Engineer: The target is FilI, a methanogenesis regulatory histidine kinase from Methanothrix harundinacea, possibly just one domain of it. The site spans helix, strand and loop, mixing hydrophobic, polar and charged residues.

The target sequence is: RDRLLSASAAASYSLLVNYDIDQIIIDVLQLLGEAVEADRAYIFENQTVDGEVLMSQRYEWTKGEVEPQINNPVLQSLPYHPDSSTFYEIISRGRPYVGLVKDLPESERAYLAPQGIVSILIVPIFVEDRLWGFIGFDDCHRERFWSNGEISVLQVAAGSIGGAFIR

The starting nanobody is: DVQLVESGGGLVQPGGSLRLSCAASGFTFSRYTVGWFRQAPGKEREFIGAISGSGGSTYYAVSEKGRFTISRDNSKNTLYLQMNSLRPEDTAVYYCAADYYWTDSYDYDYWGQGTLVTVSS

Predicted starting complex, target first:
């Protein structure tokens, strides 16, 4: 817990003082991912095309031998499928999305299971009160439990990331 | 019409044991994380532990330190809490709760009304 608080503080400071947002975001993902002992940490950005909100992976950090997904074309311009999935409804209201992949609806498992994800945590990123995208963390090995304390600290970090994208 | 109904509370002497049950209806029980919480008078509600939909994973708050065991029987739509070595500070109203997501302090979607456990001489 102290590691995560320290990592979140360091990430927030780094986002405030540096100019190269792309490199800083990658460093922040590594810092947070290591602190929570995740296998992947990543950021998706939303875009609206003909009235439909789509998500695309923009940044990724992976631990060691874990297969990167940054070049996976399935994760670009991916629709949220709000008629068959509650994911968008949950995160657009500011709520974290947390779960074991085996217990999630098929529409979500279809994208998550092929990536080798066992347990997932998603925290929304808001910019000027709009759902800009999200930061996510994967455990690819365990049915890992994500504590409310971890989630709360990561929600603060997501706010700092959103603040950096304003600038 | 989702219902979670706790039972098994009551008065017990220090050092004793008690088994709580939570009967669930109105939803697909096996798809939900179910957990136990408690609230002592004048205190914040406290997470005790949770068990995954399949029953394959359990998580316990550090404060319980092996005195409590959570189990579920999906064929009977029932969640259980076995409490051993009870202490006066375990006196509280005990709640079962169900949520789709695997977490410890997430606002669970469904809650029971609670059952009172009193540990006193």
């Amino acid at each position: 817990r102290d590691r995560l608080l320290s990592a979140s503080a360091a990430a927030s400071y780094s986002l405030l003082v540096n100019y190269d947002i792309d490199q800083i975001i990658i460093d922040v993902l590594q810092l947070l991912g290591e602190a929570v002992e995740a296998d992947r940490a990543y950021i998706f950005e939303n875009q609206t095309v003909d009235g439909e909100v789509l998500m695309s992976q923009r940044y990724e950090w992976t631990k060691g031998e874990v297969e990167p997904q940054i070049n996976n074309p399935v994760l670009q311009s991916l629709p949220y499928h709000p008629d068959s999935s509650t994911f968008y409804e949950i995160i657009s209201r500011g709520r974290p999305y947390v779960g074991l992949v085996k217990d999630l609806p098929e529409s979500e498992r279809a994208y998550l299971a092929p990536q080798g994800i066992v347990s997932i945590l998603i925290v929304p990123i808001f910019v000027e009160d709009r759902l800009w995208g999200f930061i996510g963390f994967d455990d690819c090995h365990r049915e890992r439990f994500w504590s409310n304390g971890e989630i709360s600290v990561l929600q603060v970090a997501a706010g700092s990331i959103g603040g950096a994208f304003i600038r | 019409d989702v219902q979670l109904v706790e039972s098994g509370g009551g008065l017990v002497q220090p050092g004793g044991s008690l088994r709580l049950s939570c009967a669930a209806s109105g939803f697909t029980f096996s798809r939900y994380t179910v957990g136990w919480f408690r609230q002592a008078p004048g205190k914040e509600r406290e997470f005790i532990g949770a068990i995954s939909g399949s029953g394959g994973s359990t998580y316990y708050a550090v404060s319980e330190k092996g005195r409590f065991t959570i189990s579920r029987d999906n064929s009977k739509n029932t969640l259980y809490l076995q409490m051993n070595s009870l202490r006066p500070e375990d006196t509280a109203v005990y709640y079962c709760a169900a949520d789709y997501y695997w977490t410890d302090s997430y606002d669970y979607d469904y809650w029971g009304q609670g059952t009172l456990v009193t540990v006193s001489s």

Analyst: Every structure and binding outcome here is a computed prediction, with no assay behind it.

Engineer: The first design edits the binder's CDR3: aspartate 99 to tyrosine, threonine 103 to valine, aspartate 104 to tyrosine, serine 105 to arginine and tyrosine 106 to glutamine. What happens?

Analyst: The predicted effect is neutral: both designs fare equally poorly. Neither has a reliable placement on the target. The start remains the parent, the design that further edits build on.

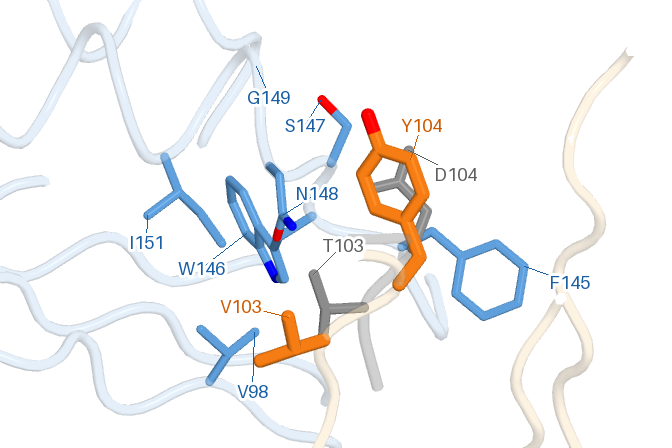
Aspartate 104 to tyrosine and threonine 103 to valine, with old side chains gray, new ones orange, and target residues, including Phe145 and Asn148, blue. Here and below, any dashes link polar atoms that lie close in one sampled model; the text goes by what most predictions agree on, which may be fewer bonds.

Engineer: What about threonine 33 to tyrosine in CDR1, glycine 53 to threonine in CDR2, and aspartate 99 to serine, serine 105 to tyrosine and tyrosine 106 to serine in CDR3?

Analyst: Together they have a positive predicted effect. The binder's placement is still uncertain, so contacts cannot explain the gain. All five carry into the new parent.

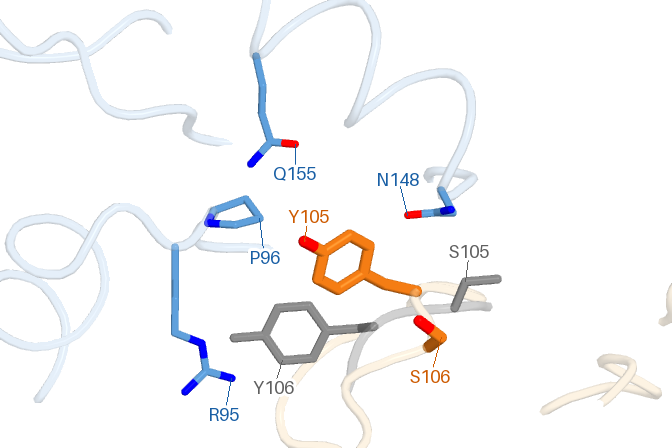
Serine 105 to tyrosine and tyrosine 106 to serine, with target Pro96, Asn148 and Gln155.

Engineer: Within CDR3, how do tyrosine 100 to phenylalanine, tryptophan 102 to threonine and aspartate 107 to glutamate fare?

Analyst: Their predicted effect is negative, and the parent stays. Losing tryptophan's broad ring may cost hydrophobic contact, but that edit isn't isolated, and neither structure is dependable.

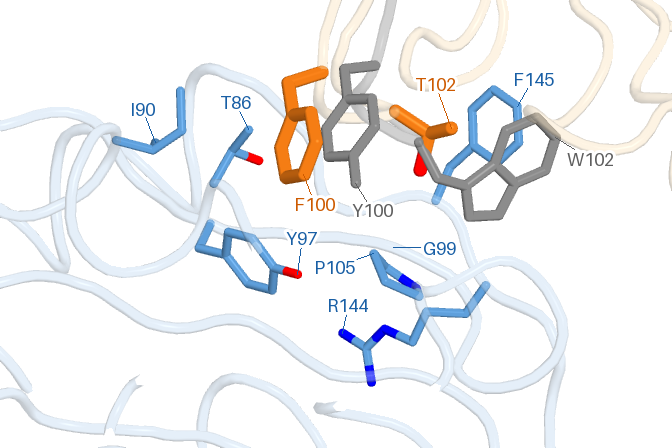
Tryptophan 102 to threonine and tyrosine 100 to phenylalanine, with target Ile90 and Phe145.

Engineer: And arginine 31 to methionine in CDR1, with serine 54 to tryptophan and glycine 56 to histidine in CDR2?

Analyst: The prediction is negative again, so these are dropped. They remove a charge and add bulk, but without a settled pose the cause is unclear.

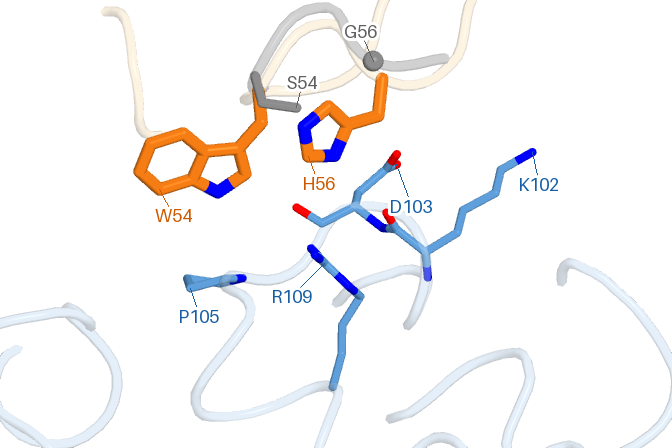
Glycine 56 to histidine and serine 54 to tryptophan, with target Lys102 and Asp103 and the old binder overlaid on the new pose.

Engineer: What comes of tyrosine 33 to alanine, plus serine 57 to arginine in CDR2?

Analyst: A negative predicted effect, leaving the parent in place. One edit removes a ring and the other adds a long, charged side chain. No trustworthy contacts tell their effects apart.

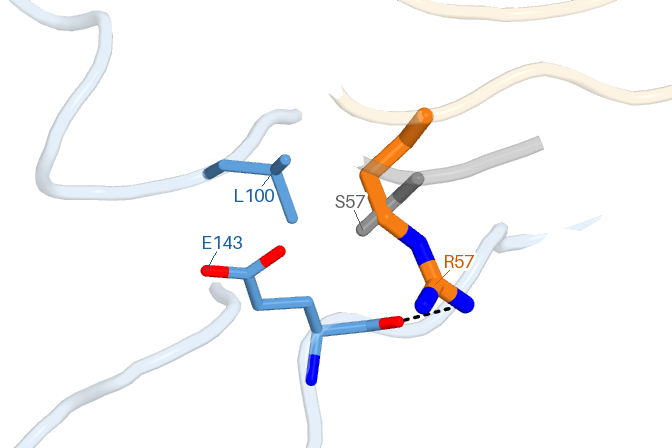
Serine 57 to arginine, with target Leu100 and Glu143.

Engineer: Suppose tyrosine 33 to alanine and serine 57 to arginine come with serine 106 to tyrosine.

Analyst: Then the predicted effect is slightly negative, and the parent holds. The pose remains unresolved, but the smaller setback suggests that restoring the binder's Tyr106 helps, since nothing else differs from the previous design.

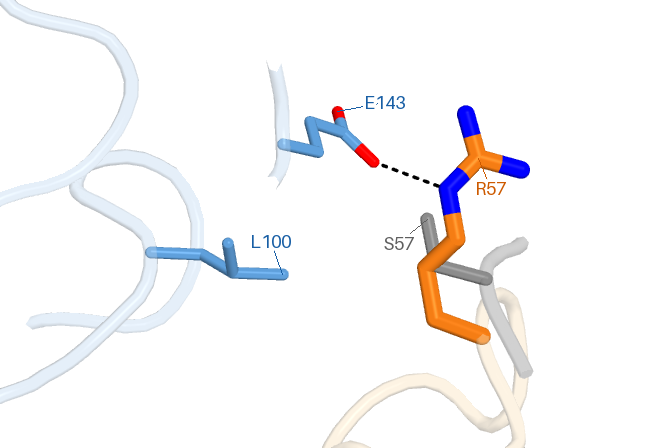
Serine 57 to arginine in this design, with target Leu100 and Glu143.

Engineer: How about tyrosine 33 to alanine, tyrosine 100 to threonine, serine 106 to tyrosine and tyrosine 108 to phenylalanine?

Analyst: The predicted effect is strongly positive, making this the parent. The binder now has a well-defined pose. Its Tyr106 lies against target Arg95, Pro96 and Val98 and hydrogen-bonds to the Pro96 backbone. Tyrosine suits such a patch, offering a flat ring for nonpolar surfaces and a hydroxyl for polar partners.

The other three edited residues make no lasting target contact. Still, the start also has Tyr106, so it isn't sufficient alone. Removing the rings at binder positions 33 and 100 may help CDR3 settle.

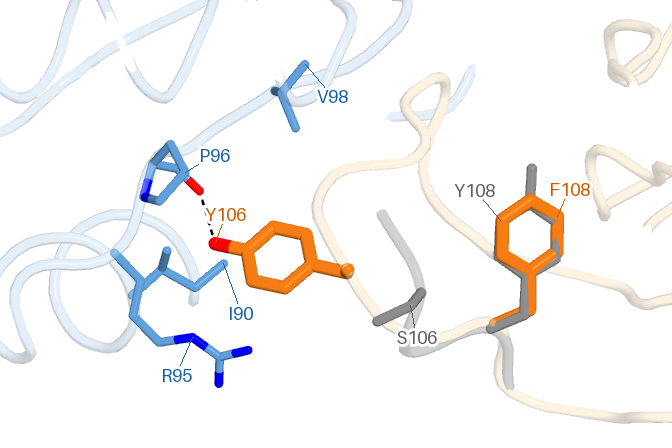
Serine 106 to tyrosine and tyrosine 108 to phenylalanine, with target Arg95, Pro96 and Val98 and the old binder overlaid on the new pose.

Engineer: What do threonine 100 to arginine, tyrosine 101 to leucine and phenylalanine 108 to tyrosine do in CDR3?

Analyst: They have a large negative predicted effect, so the parent stands. Binder Leu101 rests against target Ile90 and Val98, which the tyrosine only grazes. Binder Arg100 brushes target Thr86, where threonine has no stable contact, and position 108 stays uninvolved. Contact increases, so it doesn't explain the loss.

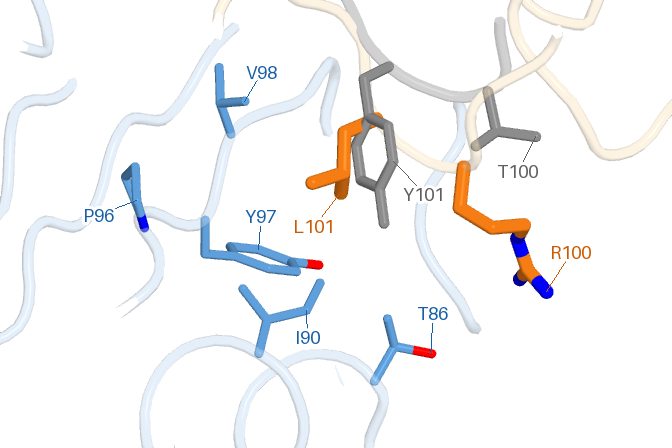
Tyrosine 101 to leucine and threonine 100 to arginine, with target Thr86, Ile90 and Val98.

Engineer: And alanine 33 to histidine and valine 34 to methionine in CDR1, with phenylalanine 108 to tyrosine?

Analyst: That comes out slightly positive in the prediction and becomes the parent. Unlike alanine, binder His33 can donate a side-chain hydrogen bond, and it reaches target Asp103. Binder positions 34 and 108 make no persistent contact before or after.

Meanwhile, binder Ser52 loses its hydrogen bond to target Glu143, and binder Thr53 loses its hydrogen bond and packing with target Asp103. That trade may be why the gain is small.

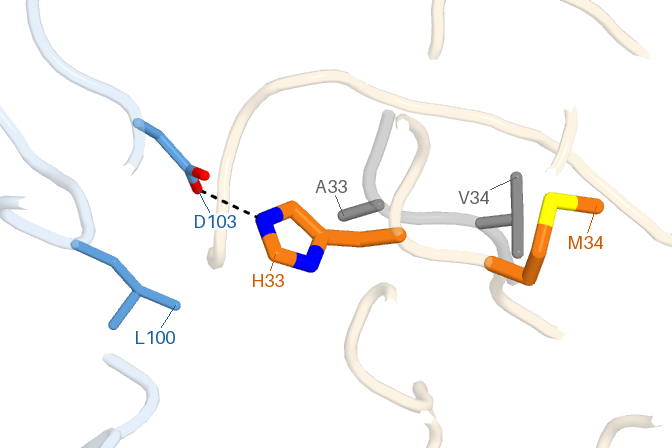
Alanine 33 to histidine and valine 34 to methionine, with target Leu100 and Asp103.

Engineer: What about valine 62 to aspartate, in the framework?

Analyst: Its predicted effect is neutral, and it isn't kept. Neither side chain engages the target steadily. Binder Asp104 gains contact with target Ser147, to no evident benefit.

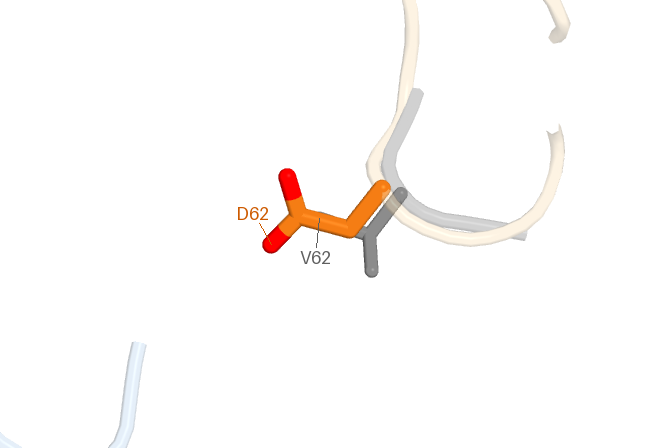
Valine 62 to aspartate, with no target residue near enough to draw.

Engineer: How do glycine 35 to serine in CDR1, threonine 100 to lysine and aspartate 107 to glutamate fare?

Analyst: Roughly neutral in predicted effect, so the parent stays. Binder position 100 just skims target Asp103 either way, while binder positions 35 and 107 hold no contact. Binder Asp104 again meets target Ser147, and binder Tyr106 adds a hydrogen bond to the target's Val98 backbone, without improving the outcome.

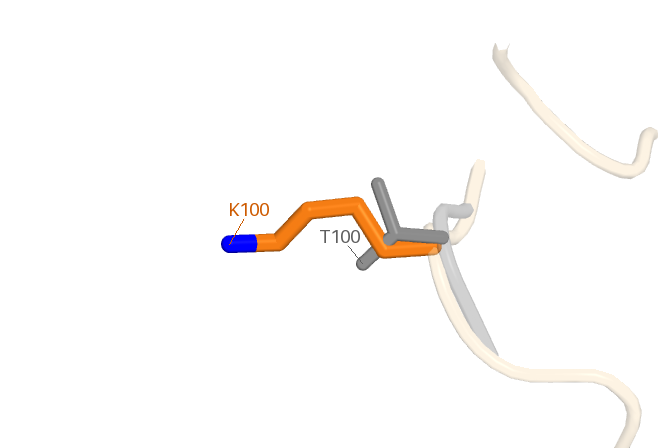
Threonine 100 to lysine, with no target residue within drawing range.

Engineer: What if threonine 53 to aspartate accompanies threonine 100 to lysine?

Analyst: The predicted effect is neutral, and neither carries forward. Binder Thr53 only grazes target Lys102, whereas Asp53 forms a salt bridge with it. But it also sits near the like-charged target Asp103, so attraction and repulsion may cancel. Binder Lys100 remains marginal. Elsewhere, binder Tyr59 and Asp104 gain contact with target Ser147, and the bond to the target's Val98 backbone recurs.

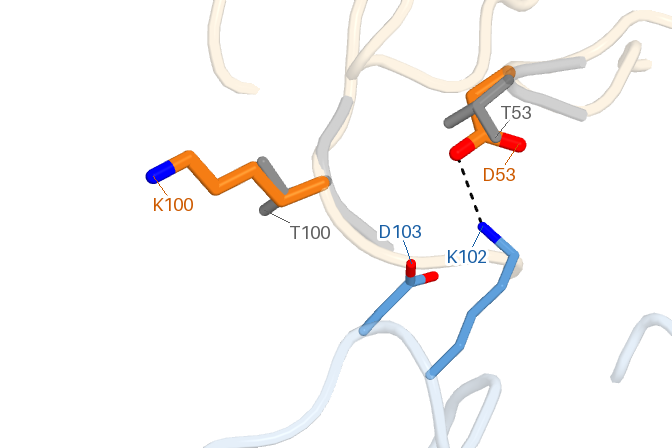
Threonine 53 to aspartate and threonine 100 to lysine, with target Lys102 and Asp103.

Engineer: And aspartate 104 to histidine, in CDR3?

Analyst: This has a strongly negative predicted effect, and the parent is retained. Binder Asp104 fits against target Phe145 and Asn148 and hydrogen-bonds to the Asn148 backbone. With histidine, the binder can no longer be placed reliably. A compact carboxylate is good at accepting backbone hydrogen bonds, and the larger ring probably cannot reproduce that fit.

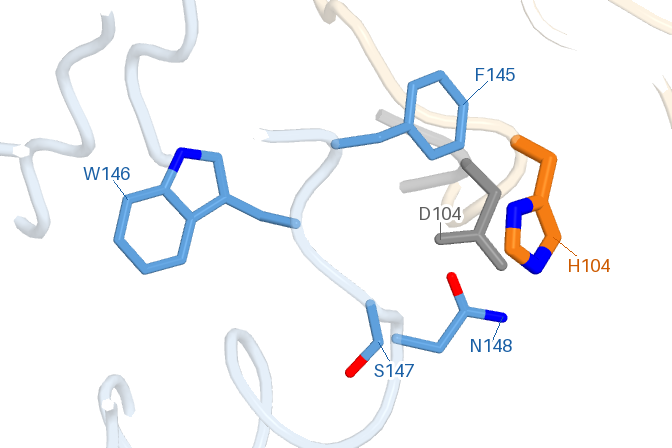
Aspartate 104 to histidine, with target Phe145, Trp146, Ser147 and Asn148.

Engineer: What does combining valine 62 to aspartate, threonine 100 to lysine and aspartate 107 to glutamate give?

Analyst: A neutral predicted effect, with the parent unchanged. Binder Asp62 now brushes target Arg1, binder position 100 still skims target Asp103, and binder position 107 stays unengaged. The extra contacts with target Ser147 and Val98 return, again without benefit.

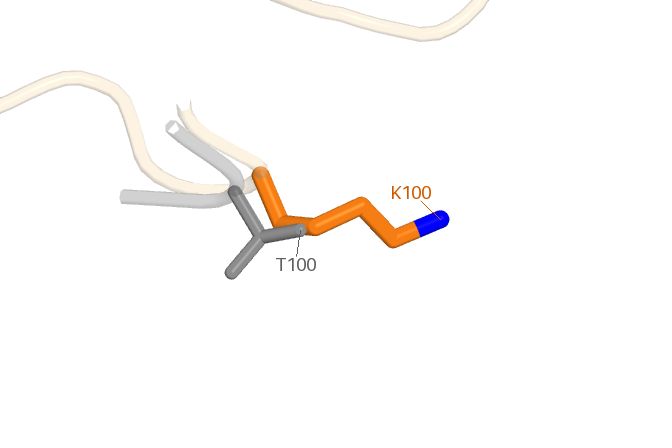
Threonine 100 to lysine in this combination, with no target residue close enough to show.

Engineer: Which design is best overall?

Analyst: The parent that introduces His33 and Met34. It also keeps Thr53, Ser99, Thr100 and Tyr105 from earlier edits, while Tyr106 and Tyr108 match the start again. It is predicted to be far better than the start, with a confidently modelled interface.

Its sequence is: DVQLVESGGGLVQPGGSLRLSCAASGFTFSRYHMGWFRQAPGKEREFIGAISTSGGSTYYAVSEKGRFTISRDNSKNTLYLQMNSLRPEDTAVYYCAASTYWTDYYDYDYWGQGTLVTVSS

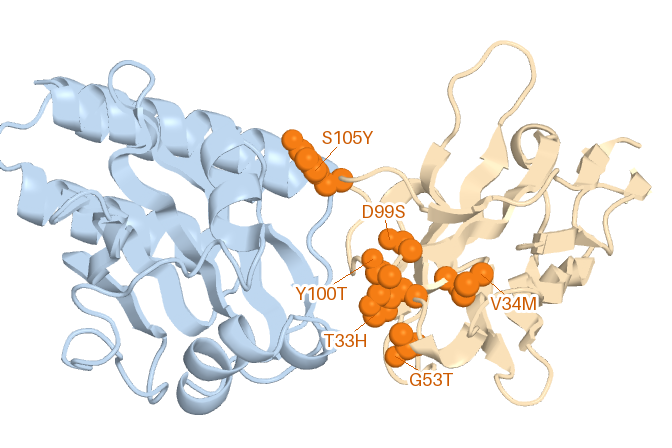
The whole complex, with the target pale blue, the binder pale orange and side chains that differ from the start as orange spheres.

Engineer: So what does this target want from a binder?

Analyst: The predictions favor a CDR3 with aromatic rings flanking short polar residues. Binder Trp102 covers target Leu100 and Phe145, binder Tyr105 lies on target Pro96, Asn148, Ile151 and Gln155, hydrogen-bonding to the last, and binder Tyr106 covers target Arg95, Pro96 and Val98. Binder Trp102, Thr103, Asp104 and Tyr106 also bond to the target backbone at Glu143, Trp146, Asn148 and Pro96, respectively.

Around that core, the rings of binder Phe47 and Tyr59 meet target Phe145, while the polar binder residues His33 and Ser57 bond to target Asp103 and Glu143. Of all these binder residues, only Asp104 has its importance shown by a single edit to a parent.

The predictions disfavor histidine at binder position 104 and, less certainly because the edits are grouped, losing Trp102, placing arginine at 57, or pairing Arg100 with Leu101. They show no gain from adding peripheral charges through binder Asp53, Asp62 or Lys100.